Target, the quinohemoprotein amine dehydrogenase alpha subunit domain-containing protein: MFDRIDYLRVLPEHGMARLGGDPGPHPKGYQQFEAVAYHNGPDKTPGTADDIELGAVPVQWAIEEHIATLNDDDVRFVGSIDQKGFFTPNIEGPNPERRGNGNNYGDVNVVATYSGQGAERPVQARSRLIVTIPLYVIWQQQEVLPQR

Starting antibody Fv: VH: DVQLQESGPSLVKPSQTLSLTCSVTGDSITSIFWSWIRKFPGNRLEYMGYVLSPGIAGYNPSLKSRISITRDTSKNQYYLDLNSVTTEDTATYYCANLTLDYWGQGTLVTVSA VL: DIVLTQSPATLSVTPGNSVSLSCRASQSVSNYLHWYQQKSHESPRLLIKYASILESGIPSRFRGRGRGTRFRLSINSVETEDFGMYFCQQSEIYPLTFGGGTKLEIK

Structure prediction before any mutation:
């Protein structure tokens, strides 16, 4: 039983995924997201010390363009998120459907929307997701293994 | 179209820090992935490293102790700092996107006493 | 590091003739091999990506082939605008590396 849900956080707040998979030599780097619900507590101020973590909640997951004022089409190419919050990046390589045969890299917002018990109106939260190409890097965050 | 422009000093003394700016203008397929490359006298090209938003960077191991690549997204600018330079760092420096299909004009930096 | 060896170092050709440039990798880079042109006082220009895919806006007289360790760039009927430096670059294995270049010059 939930108390009132005042806001969500999508974790990780800075997600990363890596293009890859067949026919290329590099495996995909996946990203799992989680939506955590919060109650503001007695002071009714978000982000204060009296906020109460209510735990993970089921949400609707989507991706959207990060910079809404640019004619950016990253959402079409970077990959997809399922309704369990698991992001699957696209294959790596030039894409003839993208301007200039561009590779499928980019950045998006991952959006969680909660409309269930304890919310009179839909509550949304976002995380930034960067989808990159295989590079020489040891990434600054650990790759997330697929979860089923 | 995306346009990239390098700027900074053309002459740097040995042991100093070489500091360059890449300014990015125009529409972008993605605005978050930028690289630095240099071309030495004699036509040798070296990939130096990159920066991603939100400030994650990766470096060529040959430069890792001396190099820093950073960004200021409010100015749409990307920065290269190369510490403790020697005459062997004399090169033309380019900024480019992550896949190296958009390049700046390049700026020649000479390291000389 | 992956060493890319380009040959010949210099190639002299009369406009209208065809040429082929070689790039050899010290170990397999799959098809993660790209070709660039650089003319005097200009920045590198991407010609071919992933060994054989022509970049948008590049004339069809440029063709790439190869996989693994051996790659070629061909230019059918060289035009005067094609003279300059040509570099191969691999993106398979950390760190990214470039070949030493082939200078294409008028005979």
């Amino acid at each position: 039983m939930f108390d009132r849900i005042d806001y969500l956080r999508v974790l990780p707040e800075h997600g990363m995924a890596r293009l890859g998979g067949d026919p290329g030599p590099h495996p995909k780097g996946y990203q799992q997201f989680e939506a955590v619900a919060y109650h503001n507590g007695p002071d009714k101020t978000p982000g204060t010390a009296d906020d109460i973590e209510l735990g993970a909640v089921p949400v609707q997951w989507a991706i959207e363009e990060h910079i809404a004022t640019l004619n950016d089409d990253d959402v079409r190419f970077v990959g997809s998120i399922d309704q369990k919050g698991f992001f699957t990046p696209n294959i790596e390589g030039p894409n003839p459907e993208r301007r200039g045969n561009g590779n499928n890299y980019g950045d998006v917002n991952v959006v969680a929307t909660y409309s269930g018990q304890g919310a009179e109106r839909p509550v949304q939260a976002r995380s930034r997701l960067i989808v990159t190409i295989p590079l020489y890097v040891i990434w600054q965050q650990q790759e997330v293994l697929p979860q089923r | 179209d995306v346009q990239l422009q390098e700027s900074g000093p053309s002459l740097v003394k040995p042991s100093q820090t070489l500091s360059l700016t890449c300014s990015v203008t125009g529409d972008s397929i993605t605005s978050i992935f930028w690289s630095w490359i240099r071309k030495f006298p004699g036509n040798r090209l070296e990939y130096m490293g990159y920066v991603l938003s939100p400030g994650i960077a990766g470096y060529n191991p040959s430069l890792k102790s001396r190099i820093s690549i950073t960004r200021d997204t409010s100015k749409n600018q990307y920065y290269l700092d190369l510490n403790s330079v020697t005459t062997e760092d004399t090169a033309t420096y380019y900024c480019a996107n992550l896949t190296l299909d958009y390049w700046g004009q390049g700026t020649l930096v000479t390291v000389s006493a | 590091d992956i060493v890319l060896t380009q040959s010949p170092a210099t190639l002299s050709v009369t406009p209208g003739n065809s040429v082929s440039l070689s790039c050899r990798a010290s170990q397999s880079v799959s098809n993660y091999l790209h070709w660039y042109q650089q003319k005097s006082h200009e920045s590198p220009r991407l010609l071919i990506k992933y060994a054989s895919i022509l970049e948008s806006g590049i004339p069809s007289r440029f063709r790439g082939r190869g996989r693994g360790t051996r790659f070629r760039l061909s230019i059918n009927s060289v035009e005067t605008e094609d003279f300059g430096m040509y570099f191969c670059q691999q993106s398979e294995i950390y760190p990214l590396t470039f070949g030493g270049g082939t200078k294409l010059e008028i005979k």

The heavy chain meets target strand residues H14, G106, D107, R128, I130 and T132, along with Y105, I133 and helical Y136. The light chain covers the target loops around P25, H26, E92 and N101. Numbering is sequential along each chain, and binder residues are marked heavy or light. All structures and binding effects are computed, not measured, and may be mistaken.

With heavy I32R, heavy F33L, light I53E and light Y94Q in place, the round 1 binder is predicted to fall far short of its parent, the starting design. No reliable pose emerges. Heavy F33 lies against target Y105, G106, I130 and T132, a broad surface that leucine may cover poorly, while light I53E puts a charge where a nonpolar side chain meets target P94.

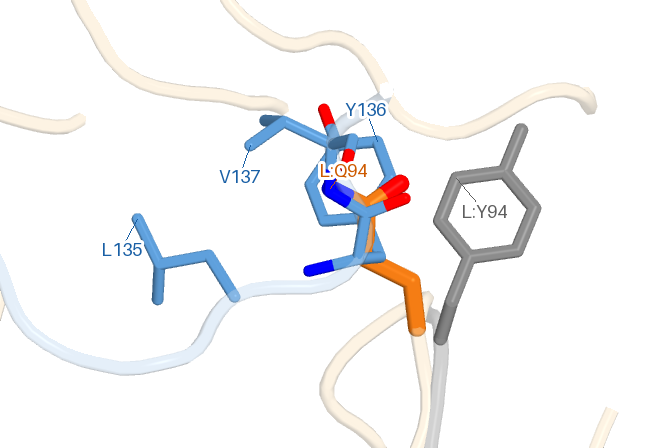
Light Y94Q, overlaid on the parent's pose, near target L135, Y136 and V137, with the old side chain gray, the new one orange and the target blue. The close-ups each come from a single predicted structure, whose polar contacts are dashed; the discussion ignores those that don't recur across predictions.

Following heavy S53F, heavy P54S, light Y50H and light L54N in round 2, predicted binding is much weaker, and the placement is again uncertain. In the parent, heavy S53 hydrogen-bonds to target R128, which phenylalanine's side chain cannot do. Light Y50 bonds to target E92 and N103, and the shorter histidine may not reach both.

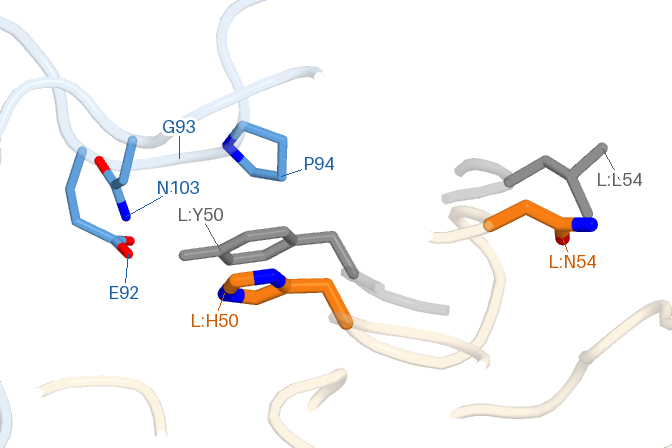
Light Y50H and light L54N with target E92, G93, P94 and N103.

In round 3, heavy I32G with light P95V seems to hurt modelled binding severely, leaving no trustworthy pose. Glycine removes the side chain resting on target D107. Light P95 has no steady target contact, but its ring may hold CDR-L3 in shape.

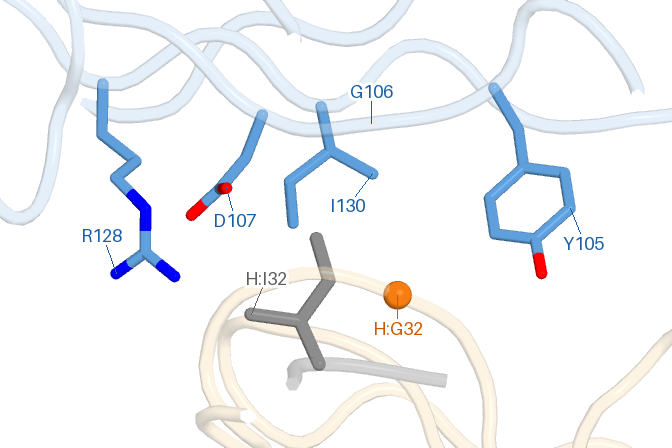
Heavy I32G, overlaid on the parent's pose, near target Y105, D107 and I130.

The round 4 variant, with heavy P54L, heavy I56V, light I53Y and light E92Y, roughly keeps the parent's predicted strength. The pose shifts. Heavy L54 adds target I130 to its H14 contact, heavy V56 moves from target Q140 to M16, and light Y53 reaches target N101. Light Y92 trades a hydrogen bond with target H26 for packing on P25, and light K49 loses its bond to the target N101 backbone. Gains and losses may cancel, and the parent stays.

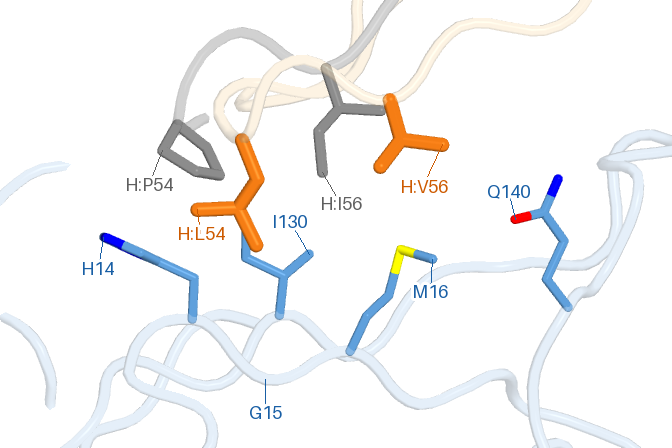
Heavy P54L and heavy I56V with target H14, M16, I130 and Q140.

With heavy F33I, heavy N97R and light K49V, the round 5 binder is predicted to do far worse than the parent and cannot be placed with confidence. The swaps remove the heavy F33 ring, the heavy N97 amide that bonds to target Y105, and the light K49 amine that bonds to the backbone of target G100 and N101. Any of these losses could be responsible.

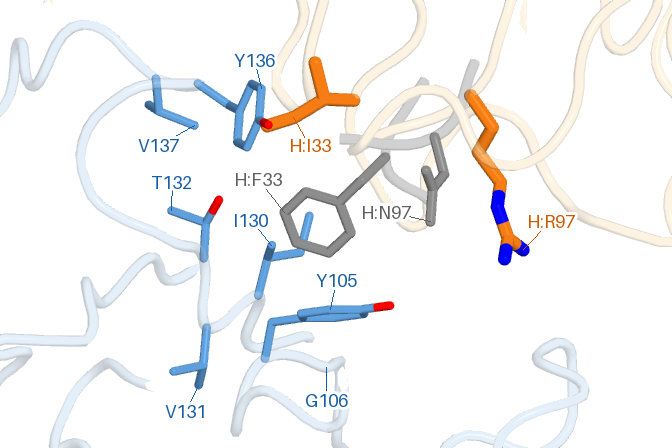
Heavy F33I and heavy N97R near target Y105, G106, I130 and Y136.

Following heavy G55E, heavy T99E and light E92Y in round 6, the binder is expected to bind more strongly. Heavy E99 still packs on target Y105 and now hydrogen-bonds to it as well. Light Y92 lays its ring against target P25 and H26 and bonds to H26 through its own backbone. Heavy E55 makes no steady contact. The added bond and ring packing are plausible causes, though neither is tested alone. This variant becomes the parent.

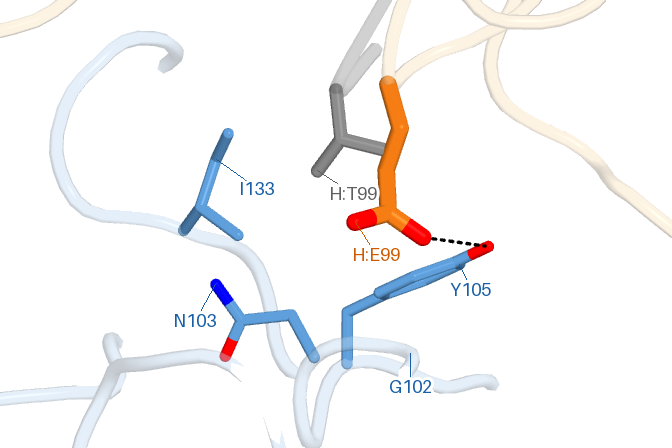
Heavy T99E with target G102, N103, Y105 and I133.

In round 7, heavy L98R, light Y92R and light Y94V together seem to hurt predicted binding. Heavy R98 keeps the backbone bond to target Y136 but loses leucine's packing on I133 and Y136, suggesting that this spot prefers a nonpolar side chain. Light R92 no longer packs on target H26, light V94 gives up target W139, and heavy E99 loses its bond to target Y105.

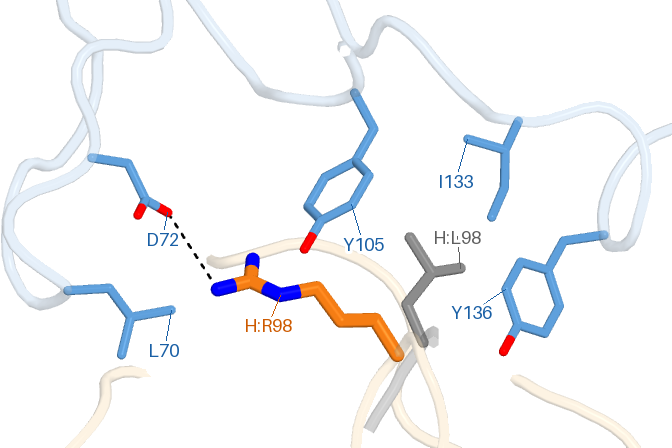
Heavy L98R with target D72, Y105, I133 and Y136.

The interaction made in round 8 by heavy E55D, A57P, L98I and E99G loses computed strength against the parent. Heavy G99 has no side chain to pack on or bond to target Y105. The pose shifts, and heavy I98 holds target I133 and Y136 but not Y105. Heavy D55 and P57 make no steady contact, so the reduced coverage of target Y105 is a likely cause.

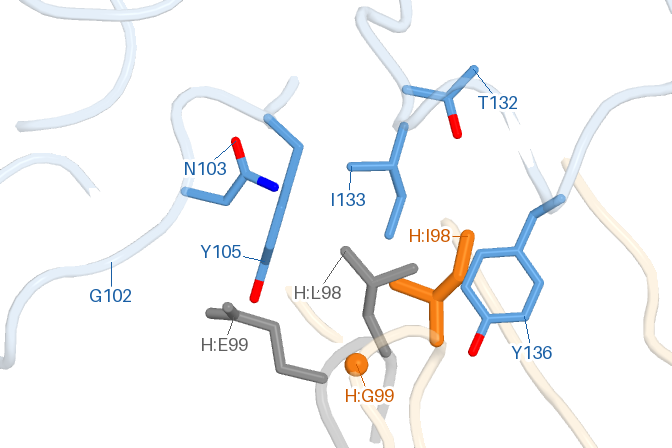
Heavy L98I and heavy E99G with target N103, Y105, I133 and Y136.

With heavy S53A, heavy P54K, heavy Y59F and light Y50D, the round 9 binder badly underperforms the parent in the prediction, with no dependable pose. Light D50 would put a short acid where tyrosine bonds to target E92 and N103 and covers P94, inviting repulsion from E92. Heavy K54 also brings a charge to the spot where proline rests on target H14.

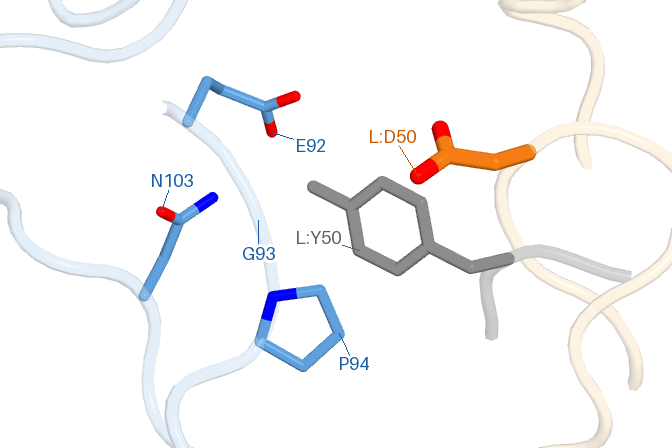
Light Y50D with target E92, G93, P94 and N103.

Following heavy I29V and L98I in round 10, predicted binding is about as strong as before, so the parent is retained. Heavy I98 reproduces leucine's contacts with target Y105, I133 and Y136, and heavy V29 only grazes target L70. The bond from heavy E99 to target Y105 disappears at no evident cost, so it is probably dispensable.

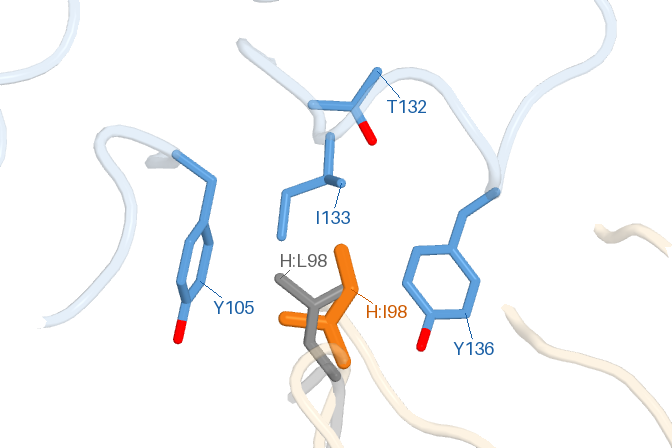
Heavy L98I with target Y105, T132, I133 and Y136.

In round 11, heavy I32G, heavy W34L, heavy L98I and light S91G seem to help modelled binding. Heavy G32 gives up packing on target D107 and I130, yet elsewhere in CDR-H1 heavy D27 gains a salt bridge with target R99 and the heavy I29 backbone bonds to target Y105. Heavy I98 keeps leucine's contacts, heavy L34 makes no steady ones, and light G91 still just brushes target L135. The smaller heavy 32 and 34 side chains may let the loop resettle. Heavy I32G is thus tolerated here, unlike in round 3, where the parent and partner swap differ. All four swaps pass into the new parent.

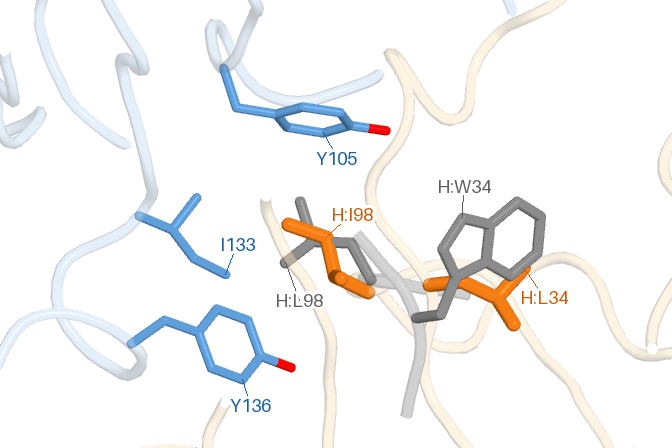
Heavy L98I and heavy W34L with target Y105, I133 and Y136.

The round 12 variant, with heavy L52R and light G91D, loses much of the parent's predicted strength. Heavy R52 leaves target I130 and T132 to pack on M16 and form a salt bridge with E143, which may be poor compensation for the nonpolar contact. Light D91 hardly touches target L135, but a charge beside that leucine could also be costly.

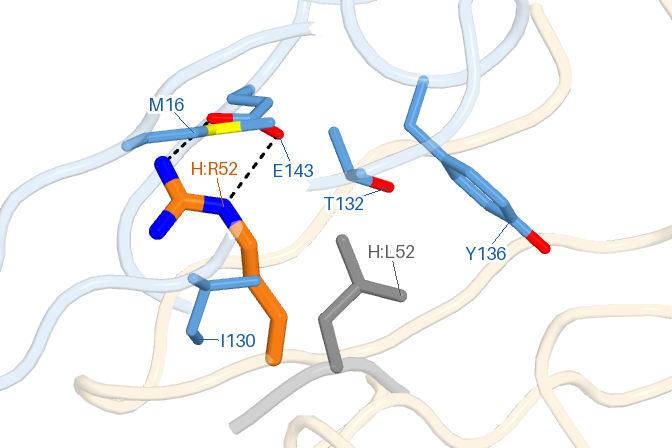
Heavy L52R with target M16, I130, T132 and E143.

With heavy I29T, heavy L52G, heavy Y59R and light Y92A, the round 13 binder is predicted to trail the parent by a wide margin. Heavy G52 abandons target I130 and T132, and light A92 has only a backbone bond to target H26 where the ring covered P25 and H26. Heavy T29 keeps its backbone bond to target Y105, and heavy R59 has no steady contact. Lost packing on both chains is the likely explanation.

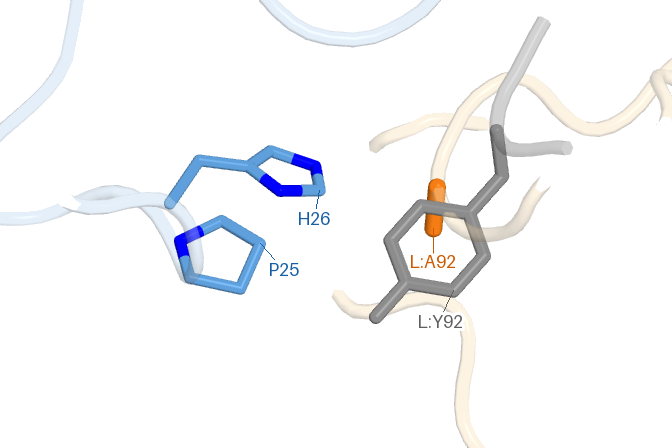
Light Y92A with target P25 and H26.

Following heavy F33I, heavy Y50R and light L96E in round 14, computed binding is weaker. Heavy I33 retains none of the ring's contacts with target Y105, G106, D107 and I130. Heavy R50 preserves tyrosine's packing and hydrogen bond at target Y136 and adds W139, while light E96 gains a bond to target Y136. The missing ring is the clearest loss, although the new charges may contribute.

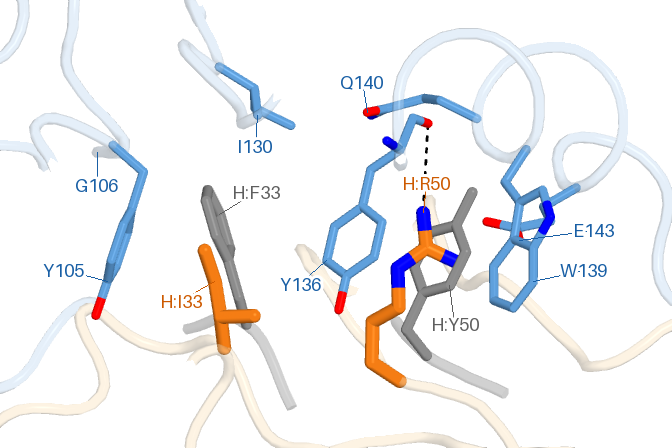
Heavy Y50R and heavy F33I with target Y105, I130, Y136 and W139.

In round 15, heavy Y50R, light Y32V and light I53V seem to hurt predicted binding greatly. This time heavy R50 lacks the bond to the target Y136 backbone. Light V32 keeps only target P25, losing tyrosine's packing and hydrogen bonds at H26 and E92, and light V53 no longer reaches target P94. The valines appear too small for these loops.

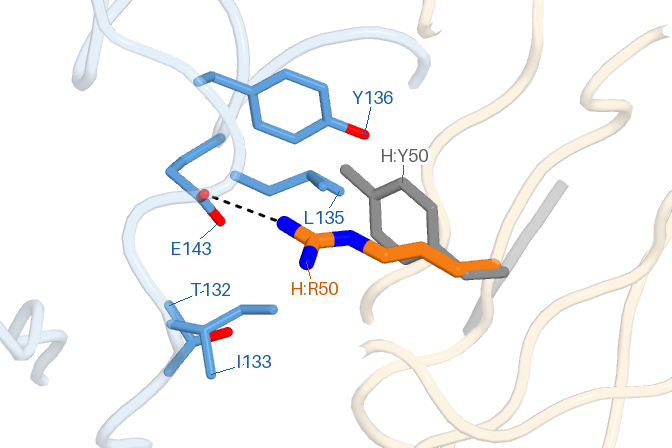
Heavy Y50R with target I133, L135, Y136 and E143.

The interaction made in round 16 by heavy D101E and light L96Q gains predicted strength over the parent, and both swaps are kept. Light Q96 still packs on target L135 and adds a hydrogen bond to Y136, as glutamate does in round 14 but without a charge. Heavy E101 has no steady contact, though heavy E55 now packs on target H14 and heavy E99 bonds to the side chain of target N103, close to the like-charged E92. Neither swap can be credited alone.

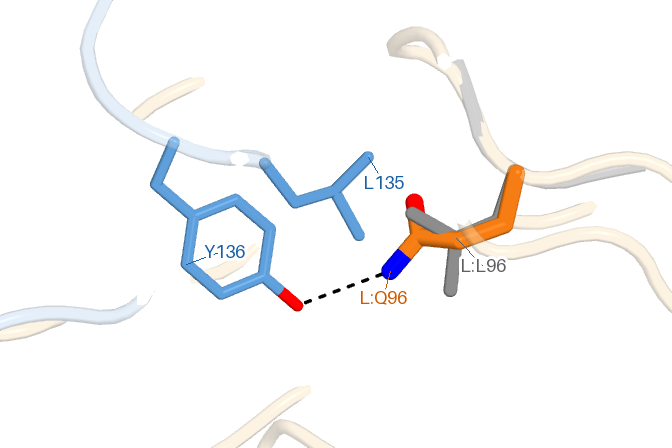
Light L96Q with target L135 and Y136.

This variant is the best overall, with a confidently modelled interface and far stronger predicted binding than the start. It carries heavy I32G, W34L, G55E, L98I, T99E and D101E, and light S91G, E92Y and L96Q.

Final Fv: VH: DVQLQESGPSLVKPSQTLSLTCSVTGDSITSGFLSWIRKFPGNRLEYMGYVLSPEIAGYNPSLKSRISITRDTSKNQYYLDLNSVTTEDTATYYCANIELEYWGQGTLVTVSA VL: DIVLTQSPATLSVTPGNSVSLSCRASQSVSNYLHWYQQKSHESPRLLIKYASILESGIPSRFRGRGRGTRFRLSINSVETEDFGMYFCQQGYIYPQTFGGGTKLEIK

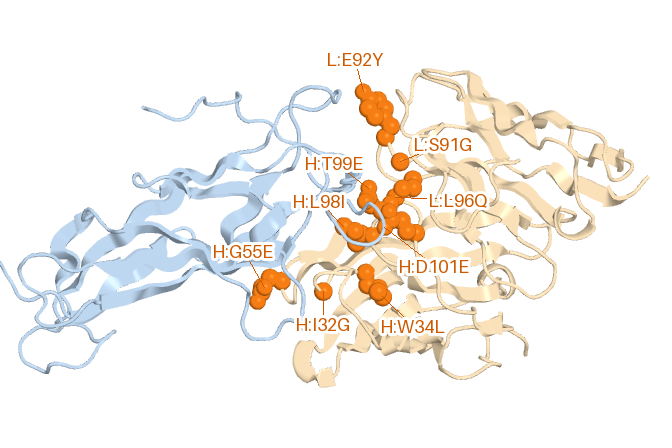
The final complex, with the target pale blue, the binder pale orange and side chains that differ from the start as orange spheres.

The predictions favor nonpolar cover for target Y105, I130 and I133: an aromatic ring at heavy 33, leucine at heavy 52, and leucine or isoleucine at heavy 98. Around target Y136 they favor tyrosines at heavy 47, heavy 50 and light 94, with a neutral hydrogen-bonding side chain at light 96. The target loops are best served by tyrosines at light 32, 50 and 92, which combine flat packing with polar contacts, and by lysine at light 49. Glutamate at heavy 99 and a compact residue at heavy 32 suit the final context. Since every variant combines swaps, these preferences remain inferences. The predictions argue against shrinking the contacting rings, putting arginine at heavy 52 or 98, or placing an acid at light 50 beside target E92.